Side-chain swaps in a nanobody directed at a Streptomyces DsbA family protein

The target is a DsbA family protein from Streptomyces, or possibly one domain of it. Its sequence is: MSDSTTAPASPVVLEAWFDLQCPDCFQALDDVRALREKYGDRLDVQLRHFPLAKHKHAYAAAQAAEEAFEQGKGWPYAEALLARTAELGERGEPVLMEVATELGLDAEEFDTALIDGRHLLTVDADEAEGKAIKVTGTPTYVVDGERLDGGQSQDGLRARIEEITDRLLGG

The binder is a nanobody of 116 residues, which starts as: QVQLVESGGGLVRTGGSLRLSCAASGSLSSNYLMKWYRQAPGLQREWIATIASNGRTAYASSVEGRFTGSRENEETVYLYLNNLEPEDTAVYYCEVYFRSTRTSYWGQGTQVTVSS

Modelled complex:
């Protein structure tokens, strides 16, 4: 399907329900990158937070990612954290600041945001919505209202996302 | 499209109180938060409060204990400013923040002036 209108079509939304201390979410980044490459601006991959209670730094990592989104580097920040999940689990907050510094974020504002709670309710709202739609593990995807669980195996998951996306773009 | 109208600002004496309101119109069909900021002349805009759609609130330390946010309904929030000091003099802005798109709409602001 080619876009021939004068108004931009709305992209297909793919919600990626991630825990930023979760190694399976790091594995999921290969699919996210492939999907972005295939669909470009026709697919909007949205990071939704579902910090699992067993991951003691995931809640803080979610808030840190929201500050990175405020500063225009949200996905680069989330991806950098996911590449360091073991280190995040062992060292905690210093890793959050190291990634911010490596990406050239405003370190003083970032540090303030981690302390003052400005993103706390954003993360809480995501968690509540995730529970309401029966997210129980990460990664979990939602596209066209369909929840796709990816926590144990990602075989066929990208193909199913593509199938739904193609239908919505073709349809 | 969302439009926001703040009201309730004005001139008050030190120790006084005001109630600010922010009324949103338009489409509020997605997960969103209502936030309050302020900006004094020559300073950076400062986040001061968030009121979530479920009524939960969070505050910056500079105003905690003195300011109280509440949700009247899905489209209207209040910010009660108590024990005002001259340092609270600023334009107060309301923002609606749509979580999924990370999109913000802002009101025009309402001036609060606290005289000594």
């Amino acid at each position: 399907m080619s876009d021939s209108t004068t108004a931009p079509a709305s992209p297909v939304v793919l919600e990626a329900w991630f825990d930023l201390q979760c190694p399976d979410c790091f594995q999921a980044l290969d699919d996210v990158r492939a999907l972005r490459e295939k669909y470009g601006d026709r697919l909007d991959v949205q990071l939704r937070h579902f910090p699992l209670a067993k991951h003691k730094h995931a809640y803080a990592a979610a808030q840190a990612a929201e500050e990175a989104f405020e500063q225009g580097k949200g996905w680069p920040y989330a991806e950098a954290l996911l590449a360091r999940t073991a280190e995040l689990g062992e060292r905690g907050e210093p890793v959050l600041m190291e990634v911010a510094t490596e990406l050239g974020l405003d370190a003083e504002e970032f540090d303030t945001a981690l302390i003052d709670g400005r993103h706390l309710l954003t993360v809480d709202a995501d968690e509540a919505e995730g529970k309401a739609i029966k997210v129980t593990g990460t990664p979990t995807y939602v596209v066209d209202g369909e929840r796709l669980d990816g926590g144990q195996s990602q075989d066929g998951l990208r193909a199913r996302i593509e199938e739904i996306t193609d239908r919505l773009l073709g349809g | 499209q969302v439009q926001l109208v703040e009201s309730g600002g004005g001139l008050v004496r030190t120790g006084g109180s005001l109630r600010l309101s922010c009324a949103a119109s338009g489409s509020l069909s997605s997960n969103y938060l209502m936030k309050w900021y302020r900006q004094a002349p020559g300073l950076q805009r400062e986040w001061i409060a968030t009121i979530a759609s479920n009524g939960r609130t969070a505050y910056a330390s500079s105003v905690e204990g003195r300011f109280t946010g509440s949700r009247e309904n899905e489209e209207t929030v209040y910010l009660y400013l108590n024990n005002l000091e001259p340092e609270d003099t600023a334009v107060y802005y309301c923002e609606v923040y749509f979580r999924s798109t990370r999109t913000s709409y802002w009101g025009q602001g309402t001036q609060v002036t606290v005289s000594s």

The site spans helical target residues (E66, F69, E109, D116, L121, T122, D124, A125, D126 and E129), a strand from Q46 to H49, and the loop residues G117 and R118. Numbering runs sequentially along each chain and follows no antibody scheme. All structures and binding outcomes here are computed, and none is measured.

At the start, the binder's L33 in CDR1 and T50, R56 and A58 in CDR2 gather around target L121, while its framework W47 lies against target D116, G117 and R118. Binder N31 hydrogen bonds to target E129, and CDR3 reaches the strand and target E66, F69, T122 and D126. Each design makes one swap in the baseline, meaning the best design so far, and is compared with it.

The first design makes the swap R56I in CDR2, where the arginine rests against target L121. My guess from the prediction is that R56I weakens binding. The isoleucine only grazes L121, so although it is hydrophobic, its branched shape may be poorly placed to reach the leucine. The baseline keeps R56.

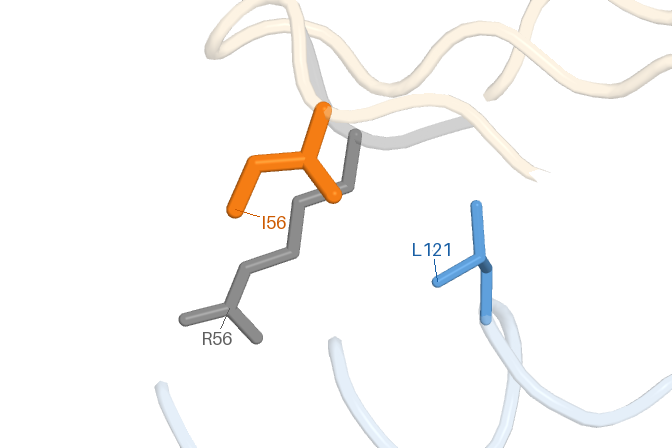
R56I is shown beside target L121, with the old side chain in gray, the new one in orange and target residues in blue. Here and below, any dashes link polar atoms that lie close in one sampled model; the description keeps to bonds found in a majority of the models.

In CDR3, R102M replaces an arginine that forms a salt bridge with target E66 and lies against target F69. R102M is expected to weaken binding greatly, and the variant has no reliable modelled placement on the target. Methionine is long and flexible but uncharged, which suggests that the pairing with E66 matters. The arginine stays.

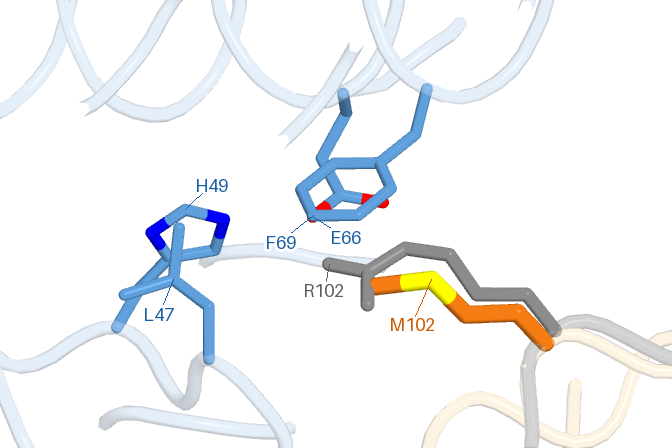
R102M is overlaid on the baseline pose with target L47, H49, E66 and F69.

The swap Y59R alters a CDR2 tyrosine that only brushes target D116. The Y59R variant shows essentially unchanged predicted binding. The arginine is just as peripheral and makes no salt bridge with D116, probably because this position faces too far from the target. The swap is not kept.

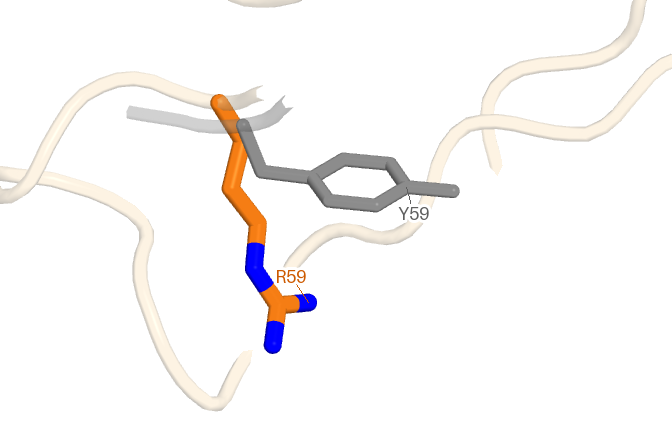
Y59R is shown with no target residue close enough to draw.

A52V enlarges a CDR2 alanine that makes marginal contact with target L121. The result is probably a worse binder, according to the calculation. Valine does settle against L121, but binder E95 now lies near target E70, a like charge. The extra bulk may shift the nanobody at a cost that outweighs the added contact, and A52 remains.

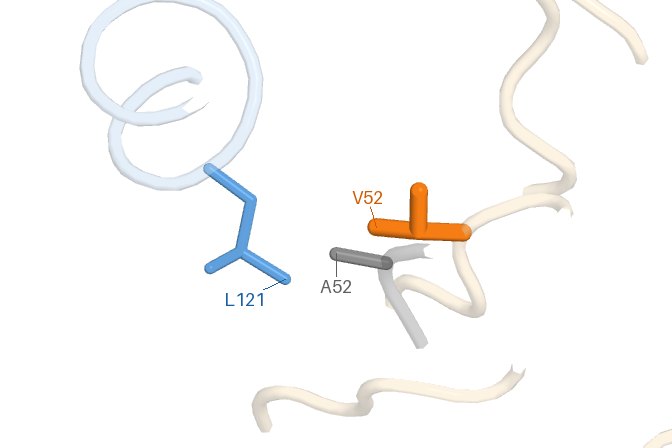
A52V is shown beside target L121.

Another CDR2 alanine, which sits directly against target L121, is changed by A58P. I would guess from the model that this swap weakens binding. Proline retains the L121 contact, so the contacts do not explain the loss. Its ring restricts the backbone and removes an amide hydrogen, which may suit this position less well. The baseline is unchanged.

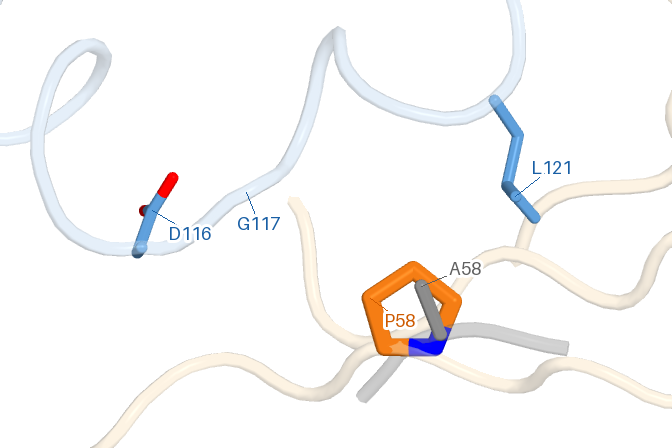
A58P is shown with target D116, G117 and L121.

A58K puts a long, positive side chain in place of the same alanine against target L121. A58K is expected to weaken binding. Lysine touches target G117 as well as L121, but finds no salt bridge. Taken with the proline result, this suggests that a small, simple side chain fits best here, and A58 is retained.

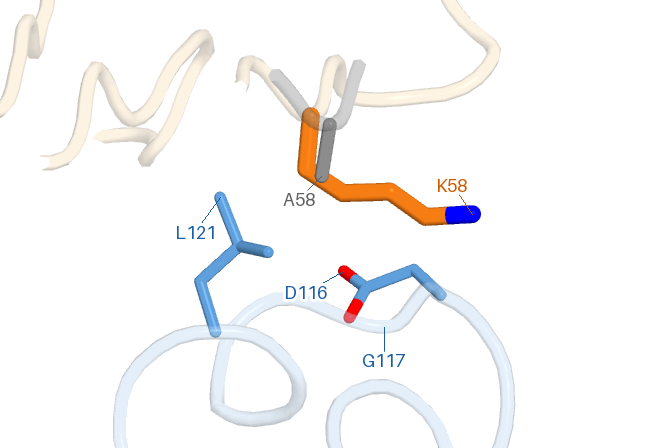
A58K is shown with target D116, G117 and L121.

A52H returns to the alanine at the edge of target L121 and introduces a ring. The A52H variant shows much poorer predicted binding, with no dependable arrangement of the complex. The penalty grows from valine to histidine, as it would if there were little spare room here. The alanine stays.

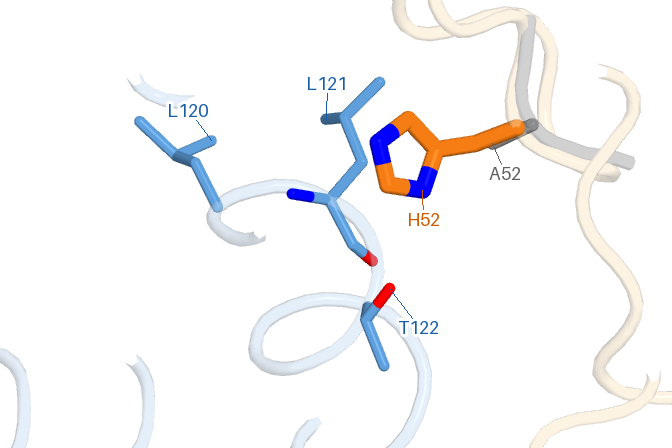
A52H is overlaid on the baseline pose with target L120, L121 and T122.

In CDR3, T101D replaces a threonine that just reaches target Q46. The calculation marks this as probably a neutral change. Aspartate touches Q46 equally lightly, so the position seems to contribute little and to tolerate a negative charge. The swap is set aside.

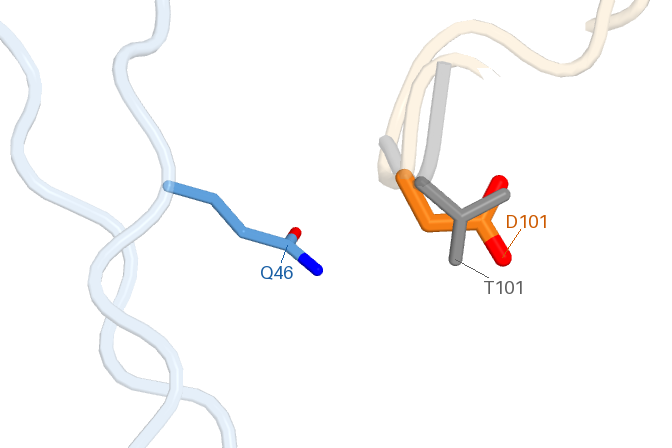
T101D is shown beside target Q46.

R56E reverses the charge of the CDR2 arginine that rests on target L121. My reading of the prediction is that R56E strengthens binding. Glutamate preserves the L121 contact, although it sits near the like charge of target D124. Elsewhere, binder S61 gains side-chain and backbone hydrogen bonding to target D116, and binder R102 hydrogen bonds to target Q46. Binder W47 loses its contact with D116, while binder R99 loses its hydrogen bond to the target L47 backbone and its close fit against target D126. Local charge does not explain the gain, which may come from this wider resettling. R56E enters the baseline.

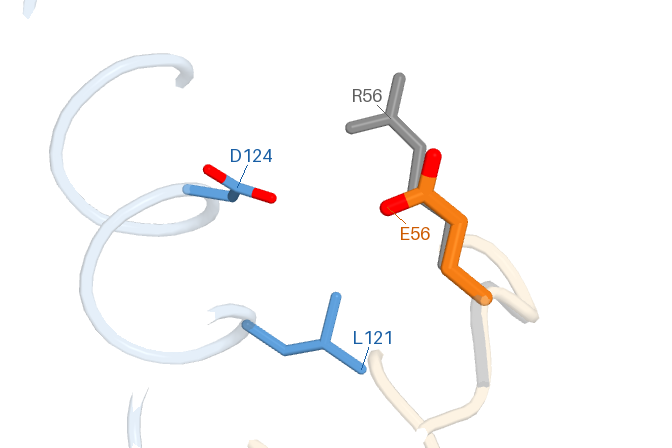
R56E is shown with target L121 and D124.

R99H changes a CDR3 arginine that forms salt bridges with target E66 and D126, touches target T122, and lies near the positive target R48. R99H is expected to improve binding. Histidine gives up the salt bridges, but lies against target A125 and D126 and hydrogen bonds to D126. Binder W47 gains contact with target D116 and G117, and binder S100 with target R48, while the hydrogen bonds from binder S61 to D116 and binder R102 to Q46 disappear. A compact, largely neutral ring plausibly keeps a polar link to D126 while avoiding repulsion from R48. The baseline now carries both R56E and R99H.

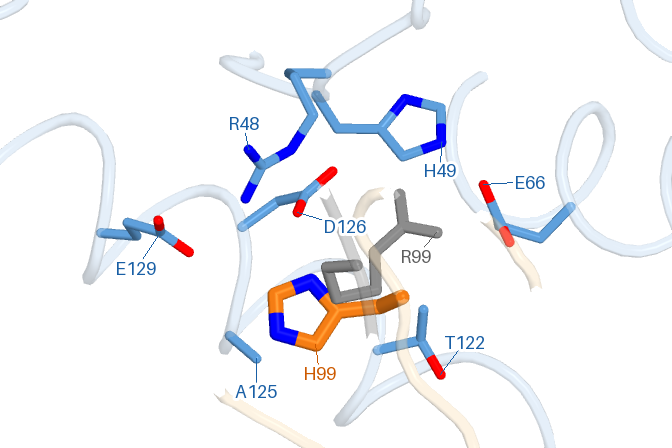
R99H is shown with target R48, H49, E66, T122, A125, D126 and E129.

E56D shortens the CDR2 glutamate, whose only notable neighbor in this baseline is the similarly charged target D124. The E56D variant shows about the same predicted binding. Aspartate lies against target L121 and is no longer close to D124 in charge terms, yet brings no clear gain. Either acid appears acceptable, and E56 stays.

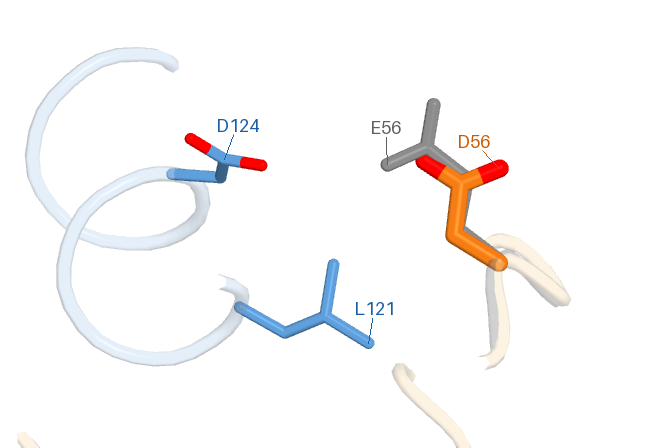
E56D is shown with target L121 and D124.

R102W replaces the CDR3 arginine, which now hydrogen bonds to the target L47 backbone as well as pairing with target E66 and touching target F69. The computed verdict is probably a far worse binder, and no convincing docked structure emerges. Tryptophan could in principle stack with F69, but like methionine it cannot form the salt bridge. R102 is retained.

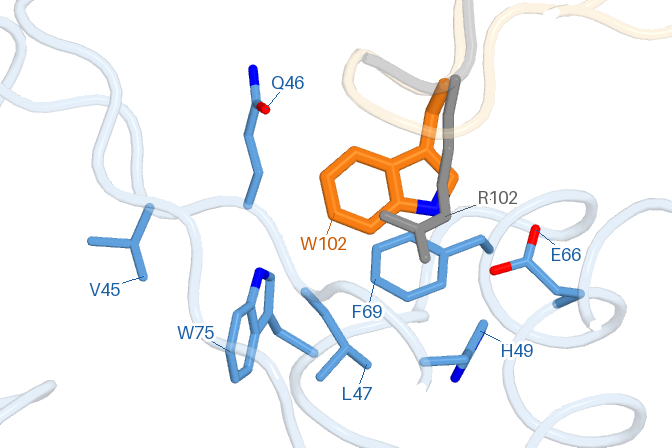
R102W is overlaid on the baseline pose with target residues including L47, H49, E66, F69 and W75.

Y97S removes the ring of a CDR3 tyrosine that hydrogen bonds to target E66 in the baseline. Going by the model, my guess is that Y97S weakens binding severely. Serine makes no persistent contact with the target, and binder H99 shifts its contact from target A125 to T122. Serine also has a hydroxyl, but presumably cannot carry it far enough to reach E66, and the lost ring may have supported the loop. The tyrosine stays.

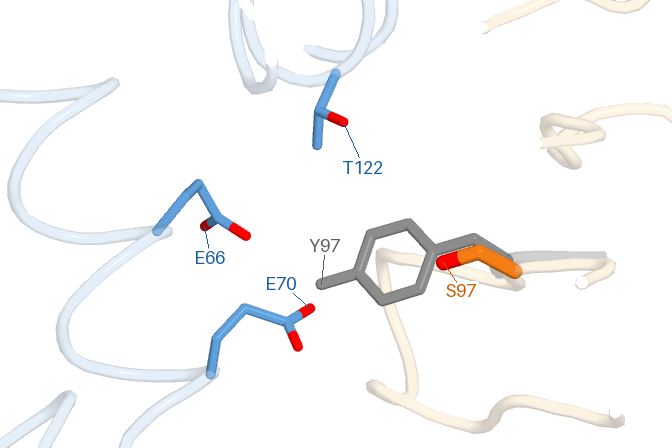
Y97S is shown with target E66, E70 and T122.

S100N alters the CDR3 serine lying against target R48. S100N is expected to leave binding much as it is. Asparagine maintains that contact, suggesting that a slightly larger neutral, polar group fits without adding anything. The baseline keeps S100.

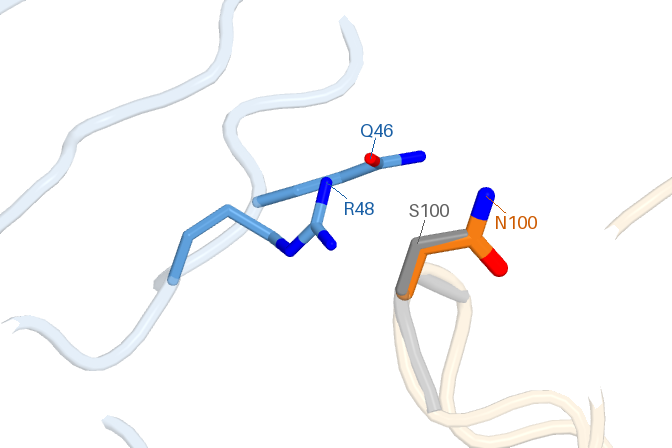
S100N is shown with target Q46 and R48.

In CDR2, T50Y replaces a threonine that sits against target L121. The T50Y variant shows far poorer predicted binding, and its position on the target cannot be modelled with confidence. A tyrosine ring probably crowds the space that L121 occupies among the short CDR2 side chains. The swap is dropped.

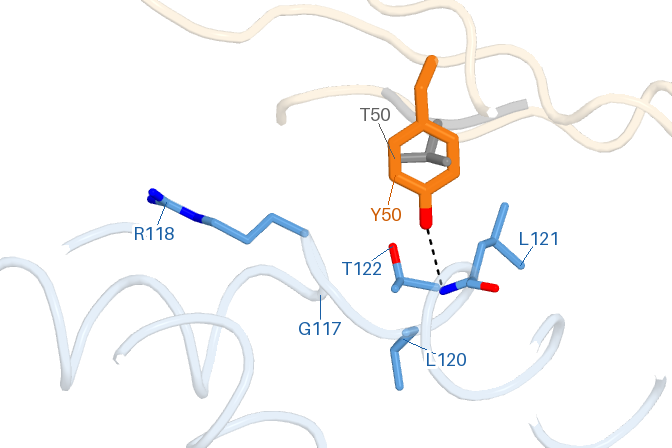
T50Y is shown with target G117, R118, L120, L121 and T122.

R102Y offers a ring with a hydroxyl in place of the arginine that engages target E66, F69 and the L47 backbone. This is probably a much worse binder by the calculation, which yields no trustworthy pose. Methionine, tryptophan and tyrosine all lack arginine's positively charged tip, the likeliest common reason for their predicted losses. R102 remains.

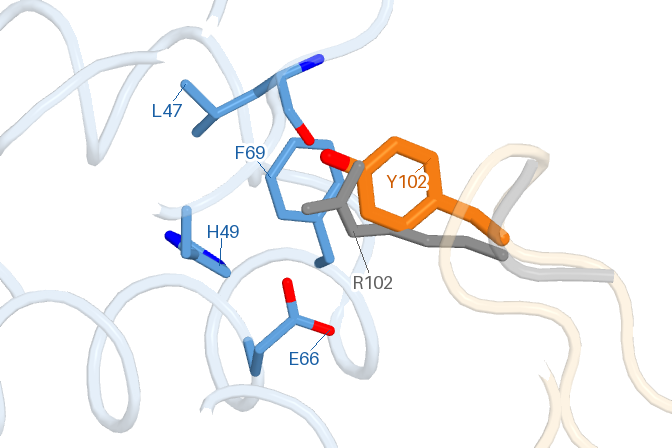
R102Y is overlaid on the baseline pose with target L47, H49, E66 and F69.

S100E places a negative charge where the CDR3 serine touches target R48. I take the prediction to mean that S100E weakens binding sharply. No salt bridge with R48 appears: the glutamate has no lasting target contact, and binder H99 no longer lies against target D126. Since asparagine is tolerated, the greater length or the charge may displace the loop on this largely acidic surface. The serine stays.

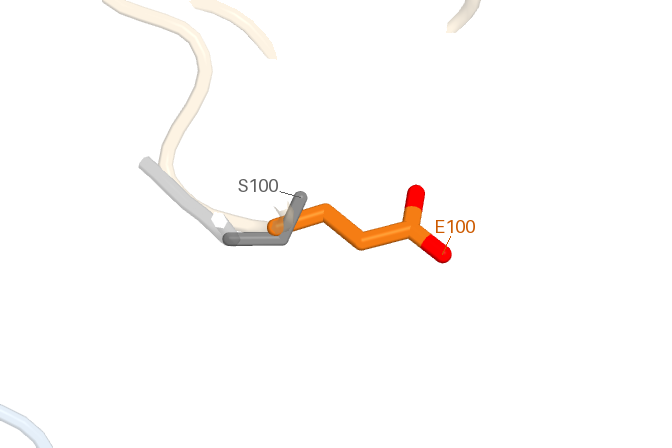
S100E is shown with the baseline binder overlaid on the variant's pose and no target residue close enough to draw.

H99W enlarges the CDR3 histidine that lies against target A125 and D126 and hydrogen bonds to D126. H99W is expected to weaken binding greatly, leaving no well-defined complex. A site that accepts flexible arginine and favors histidine may be unable to fit a broad, rigid double ring. H99 is kept.

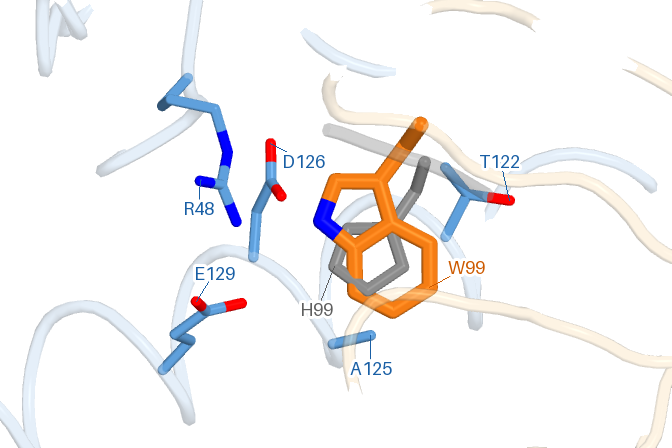
H99W is overlaid on the baseline pose with target R48, T122, A125, D126 and E129.

The best design overall carries R56E and R99H. It has a confidently modelled interface and is predicted to bind far better than the starting nanobody. Its sequence is: QVQLVESGGGLVRTGGSLRLSCAASGSLSSNYLMKWYRQAPGLQREWIATIASNGETAYASSVEGRFTGSRENEETVYLYLNNLEPEDTAVYYCEVYFHSTRTSYWGQGTQVTVSS

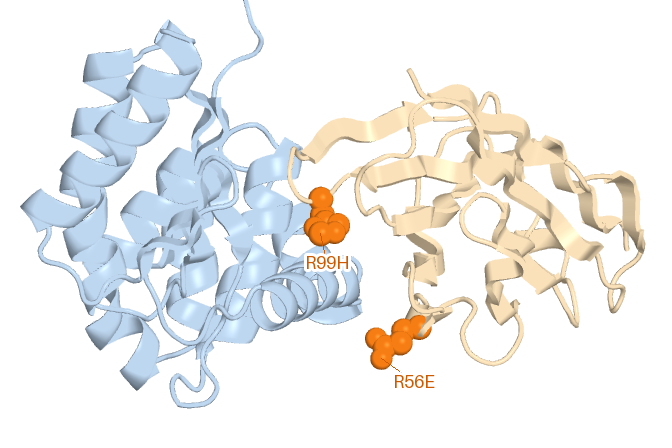
The whole final complex is shown with the target in pale blue, the binder in pale orange and the side chains changed by R56E and R99H as orange spheres.

The predictions favor a binder that holds this target in two regions. Around target L121, they favor small side chains, with binder T50, A52 and A58 all preferred to the larger replacements tried. Binder L33 and W47 complete this patch, though neither is varied. Binder position 56 does best with an acid, either glutamate or aspartate, for reasons the contacts leave unclear.

In CDR3, the predictions favor arginine at 102 to meet target E66, F69 and the L47 backbone, tyrosine at 97 to reach E66, and histidine at 99 against target A125 and D126. Binder position 100 suits a small, neutral, polar residue beside target R48, while positions 59 and 101 are indifferent to the swaps tried. They disfavor added bulk around L121, isoleucine at 56, uncharged replacements for R102, shortening Y97, tryptophan at 99 and glutamate at 100. Charge pairing alone is a poor guide here, since an acid is favored near target D124 and disfavored near target R48.